# Antibody Fv variants against an MJ0042 family finger-like domain

The target was an MJ0042 family finger-like domain-containing protein from Nitrobacteraceae.

Target sequence: MTDRIKIICSHCRKSFSERAQRMKPGYQTQCTHCMRLITFDSSSEDPNIRRPLRDARDIRFKAEEALVLARMAAQAPKRDPVF

Starting Fv sequence: VH: QVQLVQSGAEVKKPGASVKVSCKASGYTFTDYNIHWVRQAPGQGLEWMGYIYPEDGYTKYAQNFQDRVTMTRDTSISTAYMELSRLRSDDTAVYYCARMEPLERVFTGLDYWGQGTTVTVSS VL: DIVMSQSPSSLSASVGDRVTITCKSSQSLLLTYNGKNLLAWYQQKPGKSPKLLIYWADTLESGVPDRFSGSGSGTDFTLTISSLQPEDFATYYCQQTLNIVTFGQGTKLEIK

Predicted structure:
């Protein structure tokens, strides 16, 4: 599972990727192609803002869930095999 | 070491074109915008445009939109700026410069070429 | 377009003086997300290429002497040289990087 999200700049229509951990509401970045500022406002009606925010949130949630399960498995007592 | 080395001085007549080269070394050429900035004698810095060398995307200042072409050759890490239909007020030093991003946000033009003097006279 | 205005256009000063140069932008350069202002300062000596001194309004570029400092936020910015050296006599430019690039008109610093 990738930790990166595809972003499409609504100004120049070119794409680039960003880490899901960075893609939180209010995040700001500059497009490498057109140099325009992109603000990831959760109230935006632009699908090129809303969709990456949603997808990144889902990736972060799955990653946190996996870490919780791994900690639980690491803390479980070992058992002898049953025959 | 990051370095931008430009082609030599040019003397042109009005109506001609000039093509200035900017050879980059010491970094991954395709990762950084190359900006072109000119400076007429005794004047300030005037932004002309930039190219993103990875895919050749360009953006030009409105004043130059119909006369300037910026290109690159990634095999030799070289950017080019061509200005056509030259006038006497195009006499200037022309610079290439690299725009640095940090944390996905631009910082500034961190490395500059040495400049190329273009003189346009009758 | 973001307009950048510098003041003064020129000034005379002596070695050892404290000097301030101001830059105003027509729009805020502040990114509220990270608190950074997208404003750079350059030094240019006659016959030479500009040199980046400061980026994000207050961050010194590597190799720049600490007598240079930047301050300000939003639309009003200041470059300060705390004790002028002979090599600091030059022209200084501010530049915004929020919406592509715009330079200020420059401030020429001369020996008194």
């Amino acid at each position: 599972m990738t930790d990166r999200i595809k972003i499409i700049c609504s100004h120049c229509r070119k794409s680039f990727s960003e880490r899901a951990q960075r893609m939180k509401p209010g995040y700001q970045t500059q497009c490498t192609h057109c140099m325009r500022l992109i603000t990831f406002d959760s109230s935006s009606e632009d699908p090129n803002i809303r969709r990456p925010l949603r997808d990144a949130r889902d990736i972060r949630f799955k990653a946190e869930e996996a870490l919780v399960l791994a900690r639980m498995a690491a803390q479980a007592p070992k058992r002898d095999p049953v025959f | 070491q990051v370095q931008l080395v430009q082609s030599g001085a040019e003397v042109k007549k009005p109506g001609a074109s000039v093509k200035v080269s900017c050879k980059a070394s010491g970094y991954t050429f395709t990762d950084y915008n190359i900006h072109w900035v000119r400076q007429a004698p005794g004047q300030g810095l005037e932004w002309m445009g930039y190219i993103y060398p990875e895919d050749g995307y360009t953006k030009y200042a409105q004043n130059f939109q119909d006369r300037v072409t910026m290109t690159r050759d990634t095999s030799i890490s070289t950017a080019y700026m061509e200005l056509s239909r030259l006038r006497s007020d195009d006499t200037a030093v022309y610079y290439c410069a690299r725009m640095e991003p940090l944390e996905r946000v631009f910082t500034g033009l961190d490395y500059w070429g040495q400049g190329t003097t273009v003189t346009v006279s009758s | 377009d973001i307009v950048m205005s510098q003041s003064p256009s020129s000034l005379s000063a002596s070695v050892g003086d404290r000097v301030t140069i101001t830059c105003k932008s027509s729009q805020s350069l502040l990114l509220t997300y990270n608190g950074k202002n997208l404003l750079a300062w350059y030094q240019q000596k006659p016959g030479k290429s500009p040199k980046l001194l400061i980026y994000w309004a207050d961050t010194l570029e590597s190799g720049v002497p600490d007598r240079f400092s930047g301050s300000g936020s939003g639309t009003d910015f200041t470059l300060t040289i705390s004790s002028l050296q002979p090599e600091d006599f030059a022209t200084y430019y501010c530049q915004q990087t929020l919406n592509i690039v715009t330079f200020g008109q420059g401030t020429k610093l001369e020996i008194k």

All structures and binding outcomes described here were predicted by computer, and none was measured.

## The loops around target His33, Met35 and Gln28

The first variant put aspartate in place of heavy-chain Tyr57 and tyrosine in place of light-chain Asn99 (numbering ran sequentially along each chain). Tyr57, in CDR-H2, had rested against target Cys12, His33 and Cys34, while Asn99, in CDR-L3, had only grazed target Arg36. Predicted affinity was far lower than for the starting design, which remained the incumbent. No reliable binding pose emerged. Trading an aromatic ring for a short, charged side chain was a plausible cause, but the two mutations could not be judged separately.

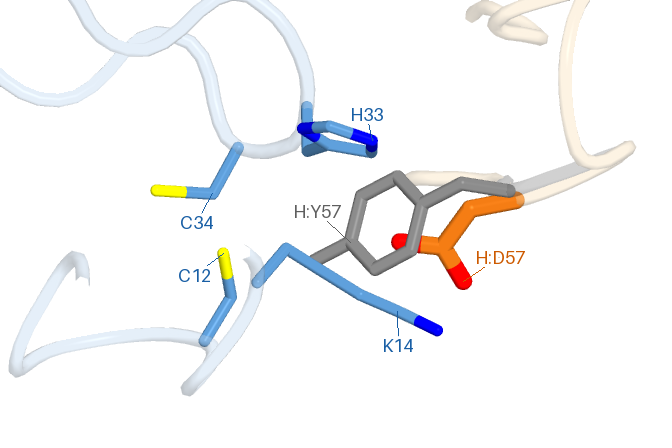
Aspartate (orange) in place of heavy-chain Tyr57 (gray), overlaid on the incumbent's pose, with target Cys12, Lys14, His33 and Cys34 in blue. Only one of the repeated predictions is pictured each time, with dashes for its possible hydrogen bonds; the text counts only contacts that most of the models share.

Next came leucine in place of light-chain Tyr33, a CDR-L1 residue that lay against target Tyr27 and Gln28 and hydrogen-bonded to Gln28 through its own backbone. This variant had much lower predicted affinity and could not be placed confidently on the target. A branched, purely hydrophobic side chain may have been a poor partner for this polar stretch of strand.

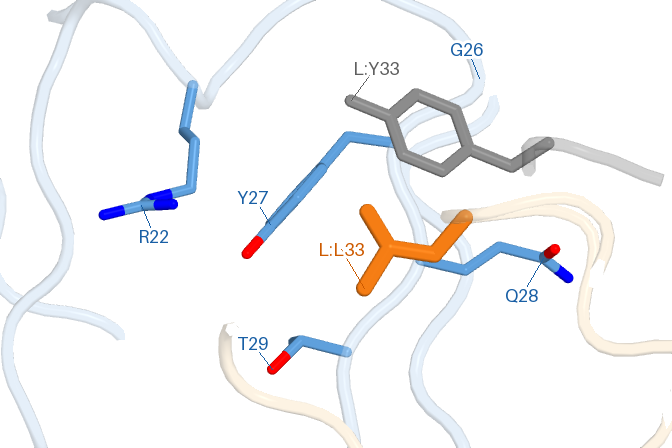
Leucine in place of light-chain Tyr33, overlaid on the incumbent's pose, near target Gly26, Tyr27 and Gln28.

In CDR-H3, methionine was tried in place of heavy-chain Phe106, which contacted target Gln30 and Met35 and made a main-chain hydrogen bond to Gln30. Predicted affinity was lower, and the new contacts were uncertain. Since methionine kept the hydrophobic character, the result suggested that the flat, rigid shape of the ring also mattered.

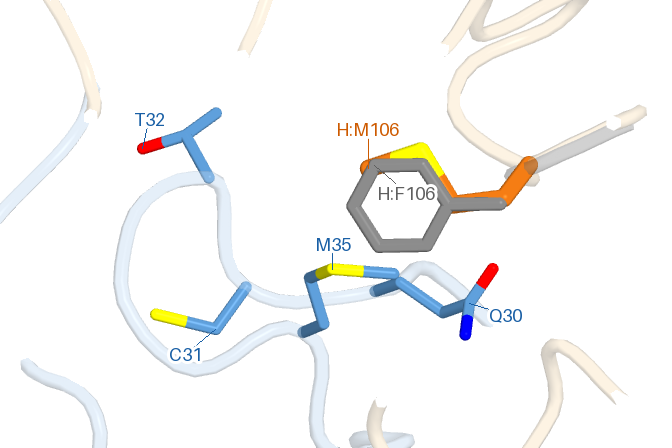
Methionine in place of heavy-chain Phe106, with target Gln30, Cys31, Thr32 and Met35.

Another variant carried valine in place of heavy-chain Tyr57, the ring covering target Cys12, His33 and Cys34. It came out far below the incumbent in predicted affinity, with no dependable pose. Valine, short and branched close to the backbone, probably could not span the surface that tyrosine had reached.

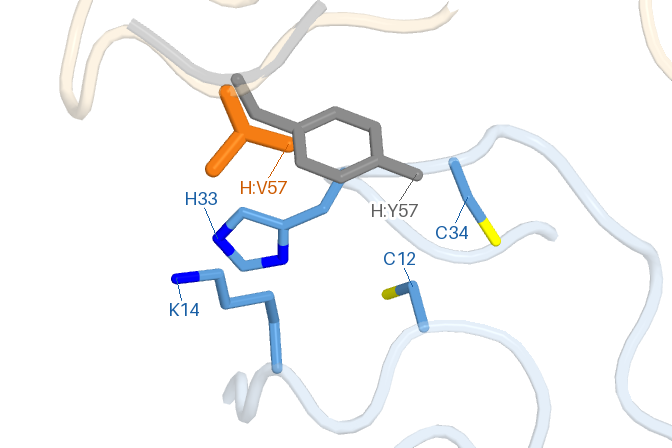
Valine in place of heavy-chain Tyr57, beside target Cys12, Lys14, His33 and Cys34.

Proline in place of heavy-chain Tyr50 was then paired with glycine in place of light-chain Leu31. Tyr50, in CDR-H2, had pressed against target His33, Cys34 and Met35 and hydrogen-bonded to the backbone of His33 and Cys34. Leu31, in CDR-L1, had touched target Leu37. The pair gave much lower predicted affinity and an unresolved binding mode. Both mutations removed packing surface, and proline might also have distorted its strand, so neither could be assigned the loss alone.

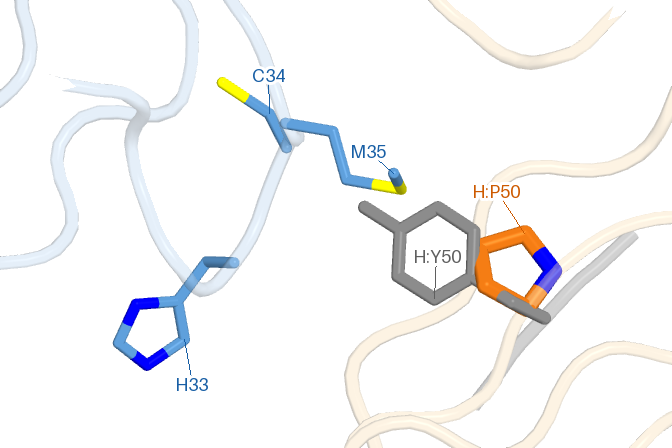
Proline in place of heavy-chain Tyr50, overlaid on the incumbent's pose, with target His33, Cys34 and Met35.

A single mutation put arginine in place of heavy-chain Tyr50, at the same contact with target His33, Cys34 and Met35. Predicted affinity was lower than the incumbent's, and the pose was too uncertain to interpret. Although arginine could donate hydrogen bonds, its flexible, charged side chain was probably a poor substitute for a ring that both filled space and held a hydroxyl against the target backbone.

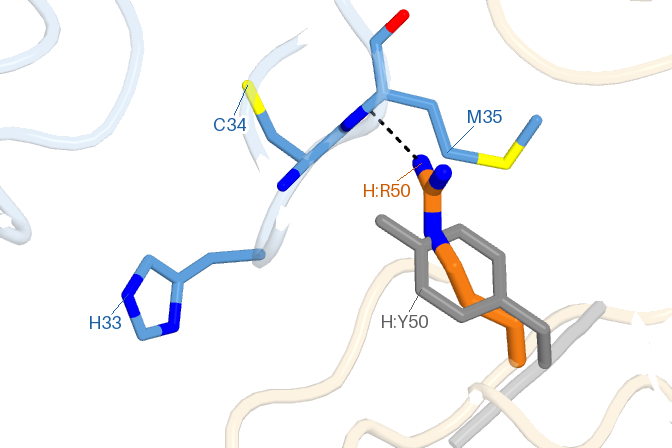
Arginine in place of heavy-chain Tyr50, facing target His33, Cys34 and Met35.

Asparagine was tested in place of heavy-chain Tyr57, again opposite target Cys12, His33 and Cys34. The result was far lower predicted affinity, without a trustworthy model of the contacts. Variants with charged, hydrophobic and neutral polar residues here had now all fared badly. Each replacement was smaller than tyrosine, which pointed to a need for the ring's reach and broad face.

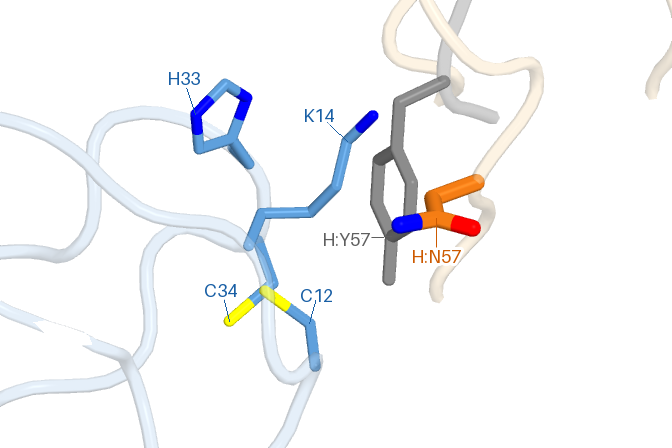
Asparagine in place of heavy-chain Tyr57, near target Cys12, Lys14, His33 and Cys34.

## Hydrogen bonds to target Gln30 and His33

In CDR-L3, histidine went in place of light-chain Thr97, whose backbone hydrogen-bonded to target Gln30. The variant was lower in predicted affinity, and its position on the target was unclear. Because the original bond came from the main chain, the contacts did not directly explain the loss. The larger ring may have crowded its neighbours and shifted the loop.

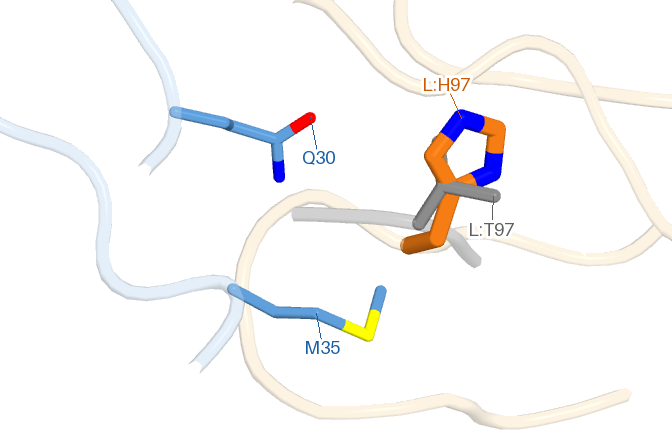
Histidine in place of light-chain Thr97, with target Gln30 and Met35.

The next variant had asparagine in place of heavy-chain Asp55, the CDR-H2 residue whose side chain hydrogen-bonded to target His33. Predicted affinity fell sharply, and no convincing pose was found. The two side chains were nearly the same size, so the likely difference was chemical: a negatively charged carboxylate would accept a hydrogen bond from histidine more strongly than a neutral amide.

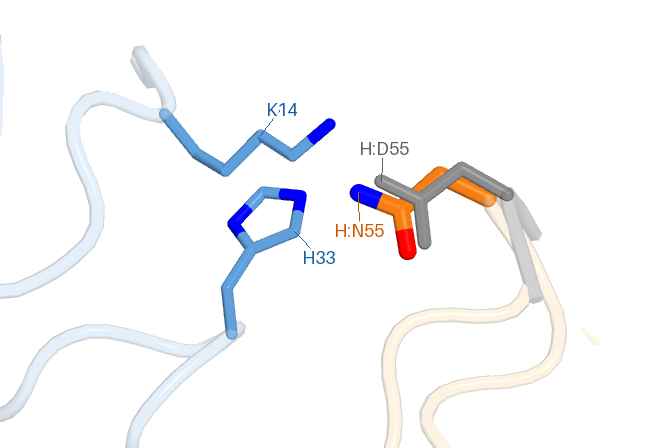
Asparagine in place of heavy-chain Asp55, overlaid on the incumbent's pose, with target Lys14 and His33.

Proline was then put in place of heavy-chain Phe106, which sat against target Gln30 and Met35 with its backbone bonded to Gln30. Compared with the starting design, still the incumbent, predicted affinity was far lower. The new contacts could not be established. Like methionine, proline removed the aromatic ring, but it also restricted the backbone and lacked an amide hydrogen, which might account for the larger loss.

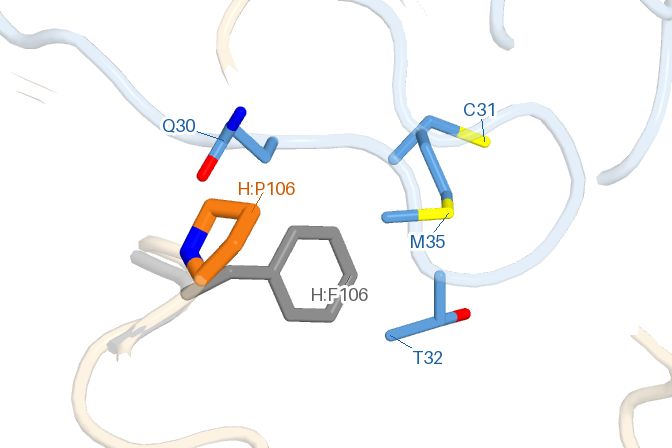
Proline in place of heavy-chain Phe106, overlaid on the incumbent's pose, near target Gln30, Cys31, Thr32 and Met35.

## CDR-H3 along target Thr29

Glycine was tried in place of heavy-chain Arg104. The arginine had leaned on target Phe16, formed a salt bridge with Glu18 and hydrogen-bonded to Thr29, while its main chain bonded to Thr29 and to the backbone of Gln30. Predicted affinity was higher, and this variant became the incumbent. Gly104 gave up the side-chain interactions but kept the main-chain bonds, and neighbouring heavy-chain Val105 gained contact with target Thr29. Glycine may have let the loop settle closer to the strand. The salt bridge may also have been worth little after the cost of desolvating and immobilising an arginine.

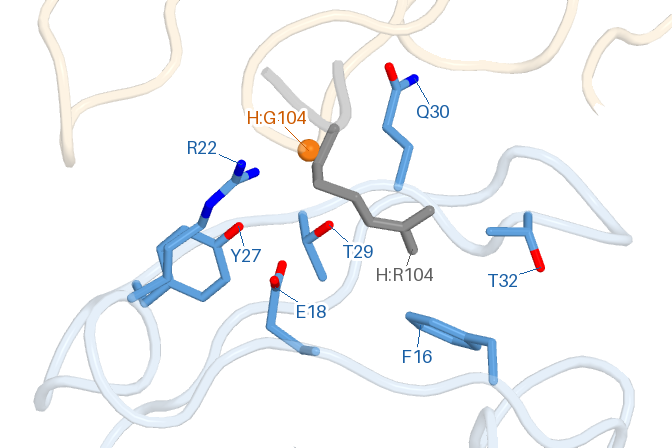
Glycine in place of heavy-chain Arg104, with target Phe16, Glu18, Thr29 and Gln30.

On that background, leucine went in place of heavy-chain Val105, which by then touched target Thr29 and Gln30. The mutation raised predicted affinity and was carried forward with Gly104. Leu105 lay against Thr29 but no longer against Gln30, so the contacts alone did not explain the gain. The longer side chain may have fitted Thr29 better, or losing valine's branch next to the backbone may have eased the loop.

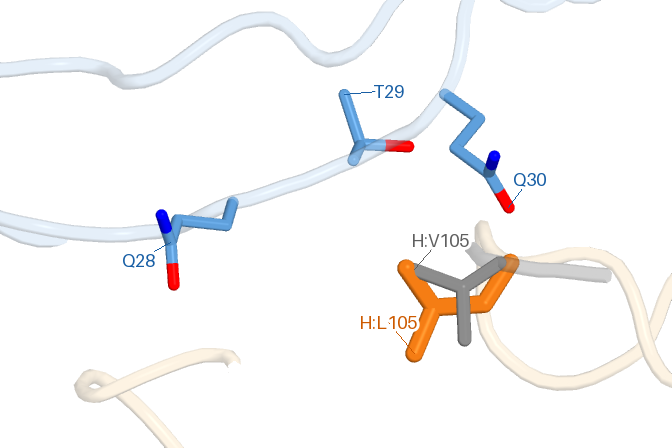
Leucine in place of heavy-chain Val105, beside target Gln28, Thr29 and Gln30.

## The loops around the target strand from Gly26 to Cys31

The following variant combined glutamine in place of heavy-chain Asn33 with asparagine in place of light-chain Tyr33. The heavy-chain residue, in CDR-H1, had only brushed target Thr32 and Met35. In the incumbent, the light-chain tyrosine covered target Gly26, Tyr27 and Gln28, with its backbone bonded to Gln28. Together the mutations gave higher predicted affinity, and both were kept.

Heavy-chain Gln33 hydrogen-bonded to the backbone of target Thr32 and reached Met35, while light-chain Asn33 hydrogen-bonded to the backbone of target Gly26 and stayed against Gln28. Elsewhere, the main chain of heavy-chain Glu103 gained a bond to target Tyr27, heavy-chain Tyr57 lost contact with target Cys12, and light-chain Thr32 lost a main-chain bond to target Gln28. The new bonds from amide side chains to the target backbone plausibly outweighed these losses, although neither mutation was tested alone.

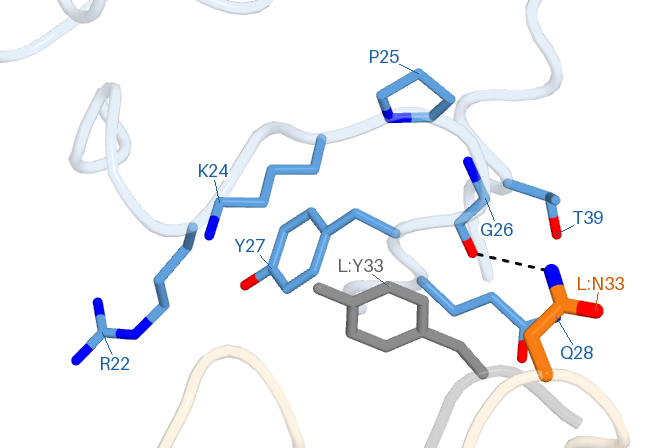
Asparagine in place of light-chain Tyr33, near target Pro25, Gly26, Tyr27 and Gln28.

Histidine was next put in place of heavy-chain Gly104, which held target Thr29 and Gln30 through main-chain hydrogen bonds. Predicted affinity was lower, so glycine stayed. His104 preserved those bonds and both touched and hydrogen-bonded to target Glu18. Heavy-chain Gln33 also gained a bond to the backbone of target His33, and light-chain Asn33 added packing with target Gly26 and a main-chain bond to Gln28. These extra contacts did not account for the outcome. Arginine and histidine had both engaged Glu18 and both trailed glycine, suggesting that a bulky side chain here cost more in strain or desolvation than it returned.

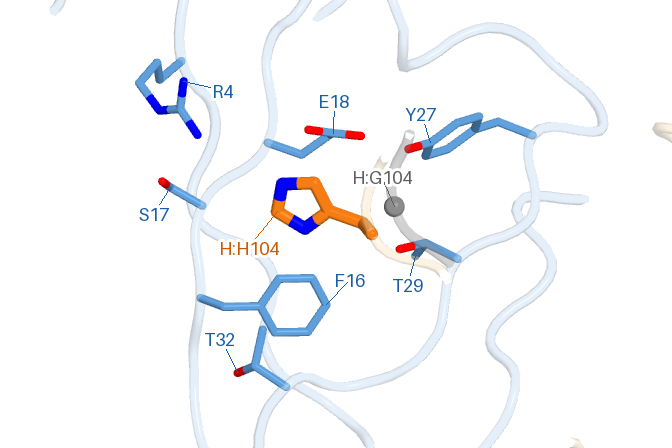
Histidine in place of heavy-chain Gly104, with target Phe16, Glu18, Tyr27 and Thr29.

Histidine was also tried in place of light-chain Asn33, which bonded to the backbone of target Gly26 and rested on Gln28. Predicted affinity was essentially unchanged, and the incumbent was retained. The histidine lost the bond to Gly26 but lay against both Gly26 and Gln28, and its main chain bonded to Gln28. This looked like an even trade. Tyrosine, asparagine and histidine all offered a polar group that leucine lacked, though leucine had been tested in an earlier background.

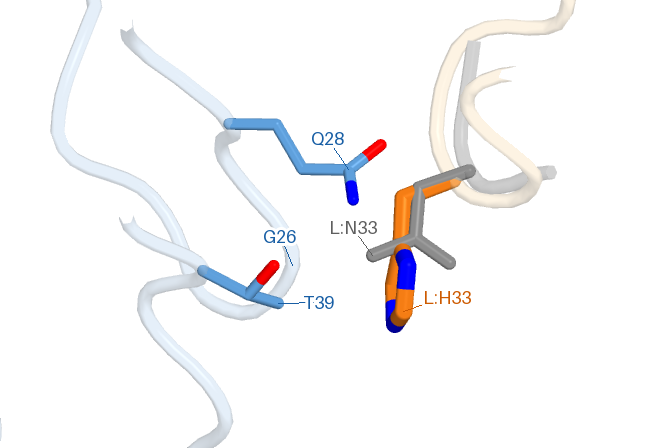
Histidine in place of light-chain Asn33, beside target Gly26, Gln28 and Thr39.

In the same loop, asparagine went in place of light-chain Leu31, which made a hydrophobic contact with target Leu37. The variant had lower predicted affinity and was set aside. Asn31 still touched Leu37, so the likely problem was the quality of the contact: an amide pressed against a hydrocarbon side chain would shed water without gaining a hydrogen bond.

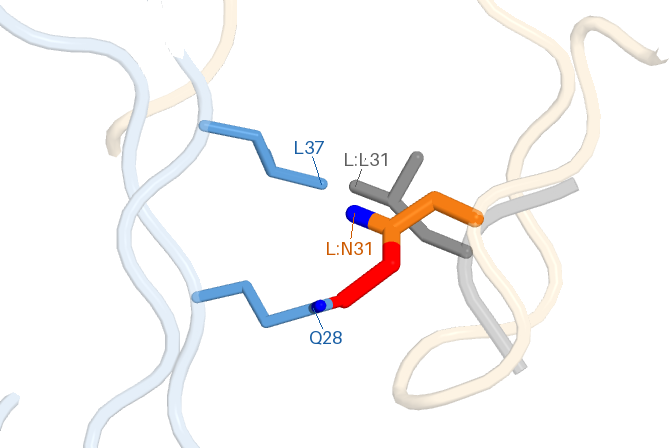
Asparagine in place of light-chain Leu31, with target Gln28 and Leu37.

## The whole interface

The best design had glutamine in place of heavy-chain Asn33, glycine in place of heavy-chain Arg104, leucine in place of heavy-chain Val105 and asparagine in place of light-chain Tyr33. Its predicted affinity was far higher than that of the starting design, and its interface was modelled with confidence.

Final Fv sequence: VH: QVQLVQSGAEVKKPGASVKVSCKASGYTFTDYQIHWVRQAPGQGLEWMGYIYPEDGYTKYAQNFQDRVTMTRDTSISTAYMELSRLRSDDTAVYYCARMEPLEGLFTGLDYWGQGTTVTVSS VL: DIVMSQSPSSLSASVGDRVTITCKSSQSLLLTNNGKNLLAWYQQKPGKSPKLLIYWADTLESGVPDRFSGSGSGTDFTLTISSLQPEDFATYYCQQTLNIVTFGQGTKLEIK

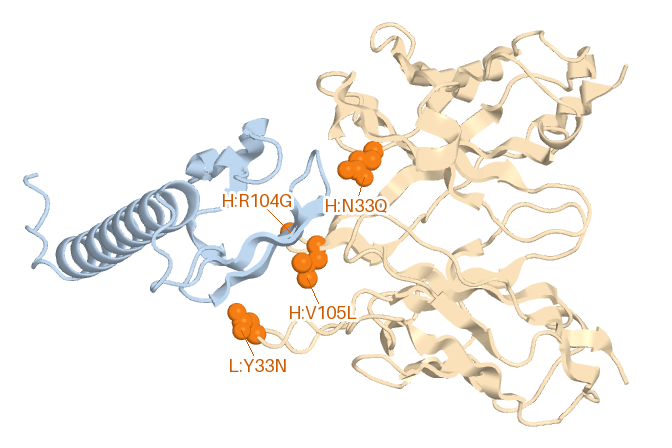
The final complex, with the target in pale blue, the Fv in pale orange and the side chains that differed from the start as orange spheres.

Around target His33, Cys34 and Met35, the predictions favoured aromatic rings at heavy-chain Tyr50, Tyr57 and Phe106, with the carboxylate of heavy-chain Asp55 facing the histidine. Along target Thr29 and Gln30, they favoured main-chain hydrogen bonding, with glycine at heavy-chain position 104, leucine beside it at 105 and the compact light-chain Thr97. Target Leu37 was best matched by the hydrophobic light-chain Leu31. Heavy-chain Gln33 and light-chain Asn33, amides able to reach the target backbone, were favoured as a pair, and histidine served about equally well at the light-chain site.

The predictions argued against replacing those heavy-chain rings with smaller or more flexible residues, neutralising heavy-chain Asp55, or adding bulk at heavy-chain position 104 or light-chain position 97. They also disfavoured leucine at light-chain position 33 and a polar amide against target Leu37. Overall, they favoured aromatic cover over the target's His33 loop and backbone contact along its central strand, and gave no net reward for reaching out to target Glu18.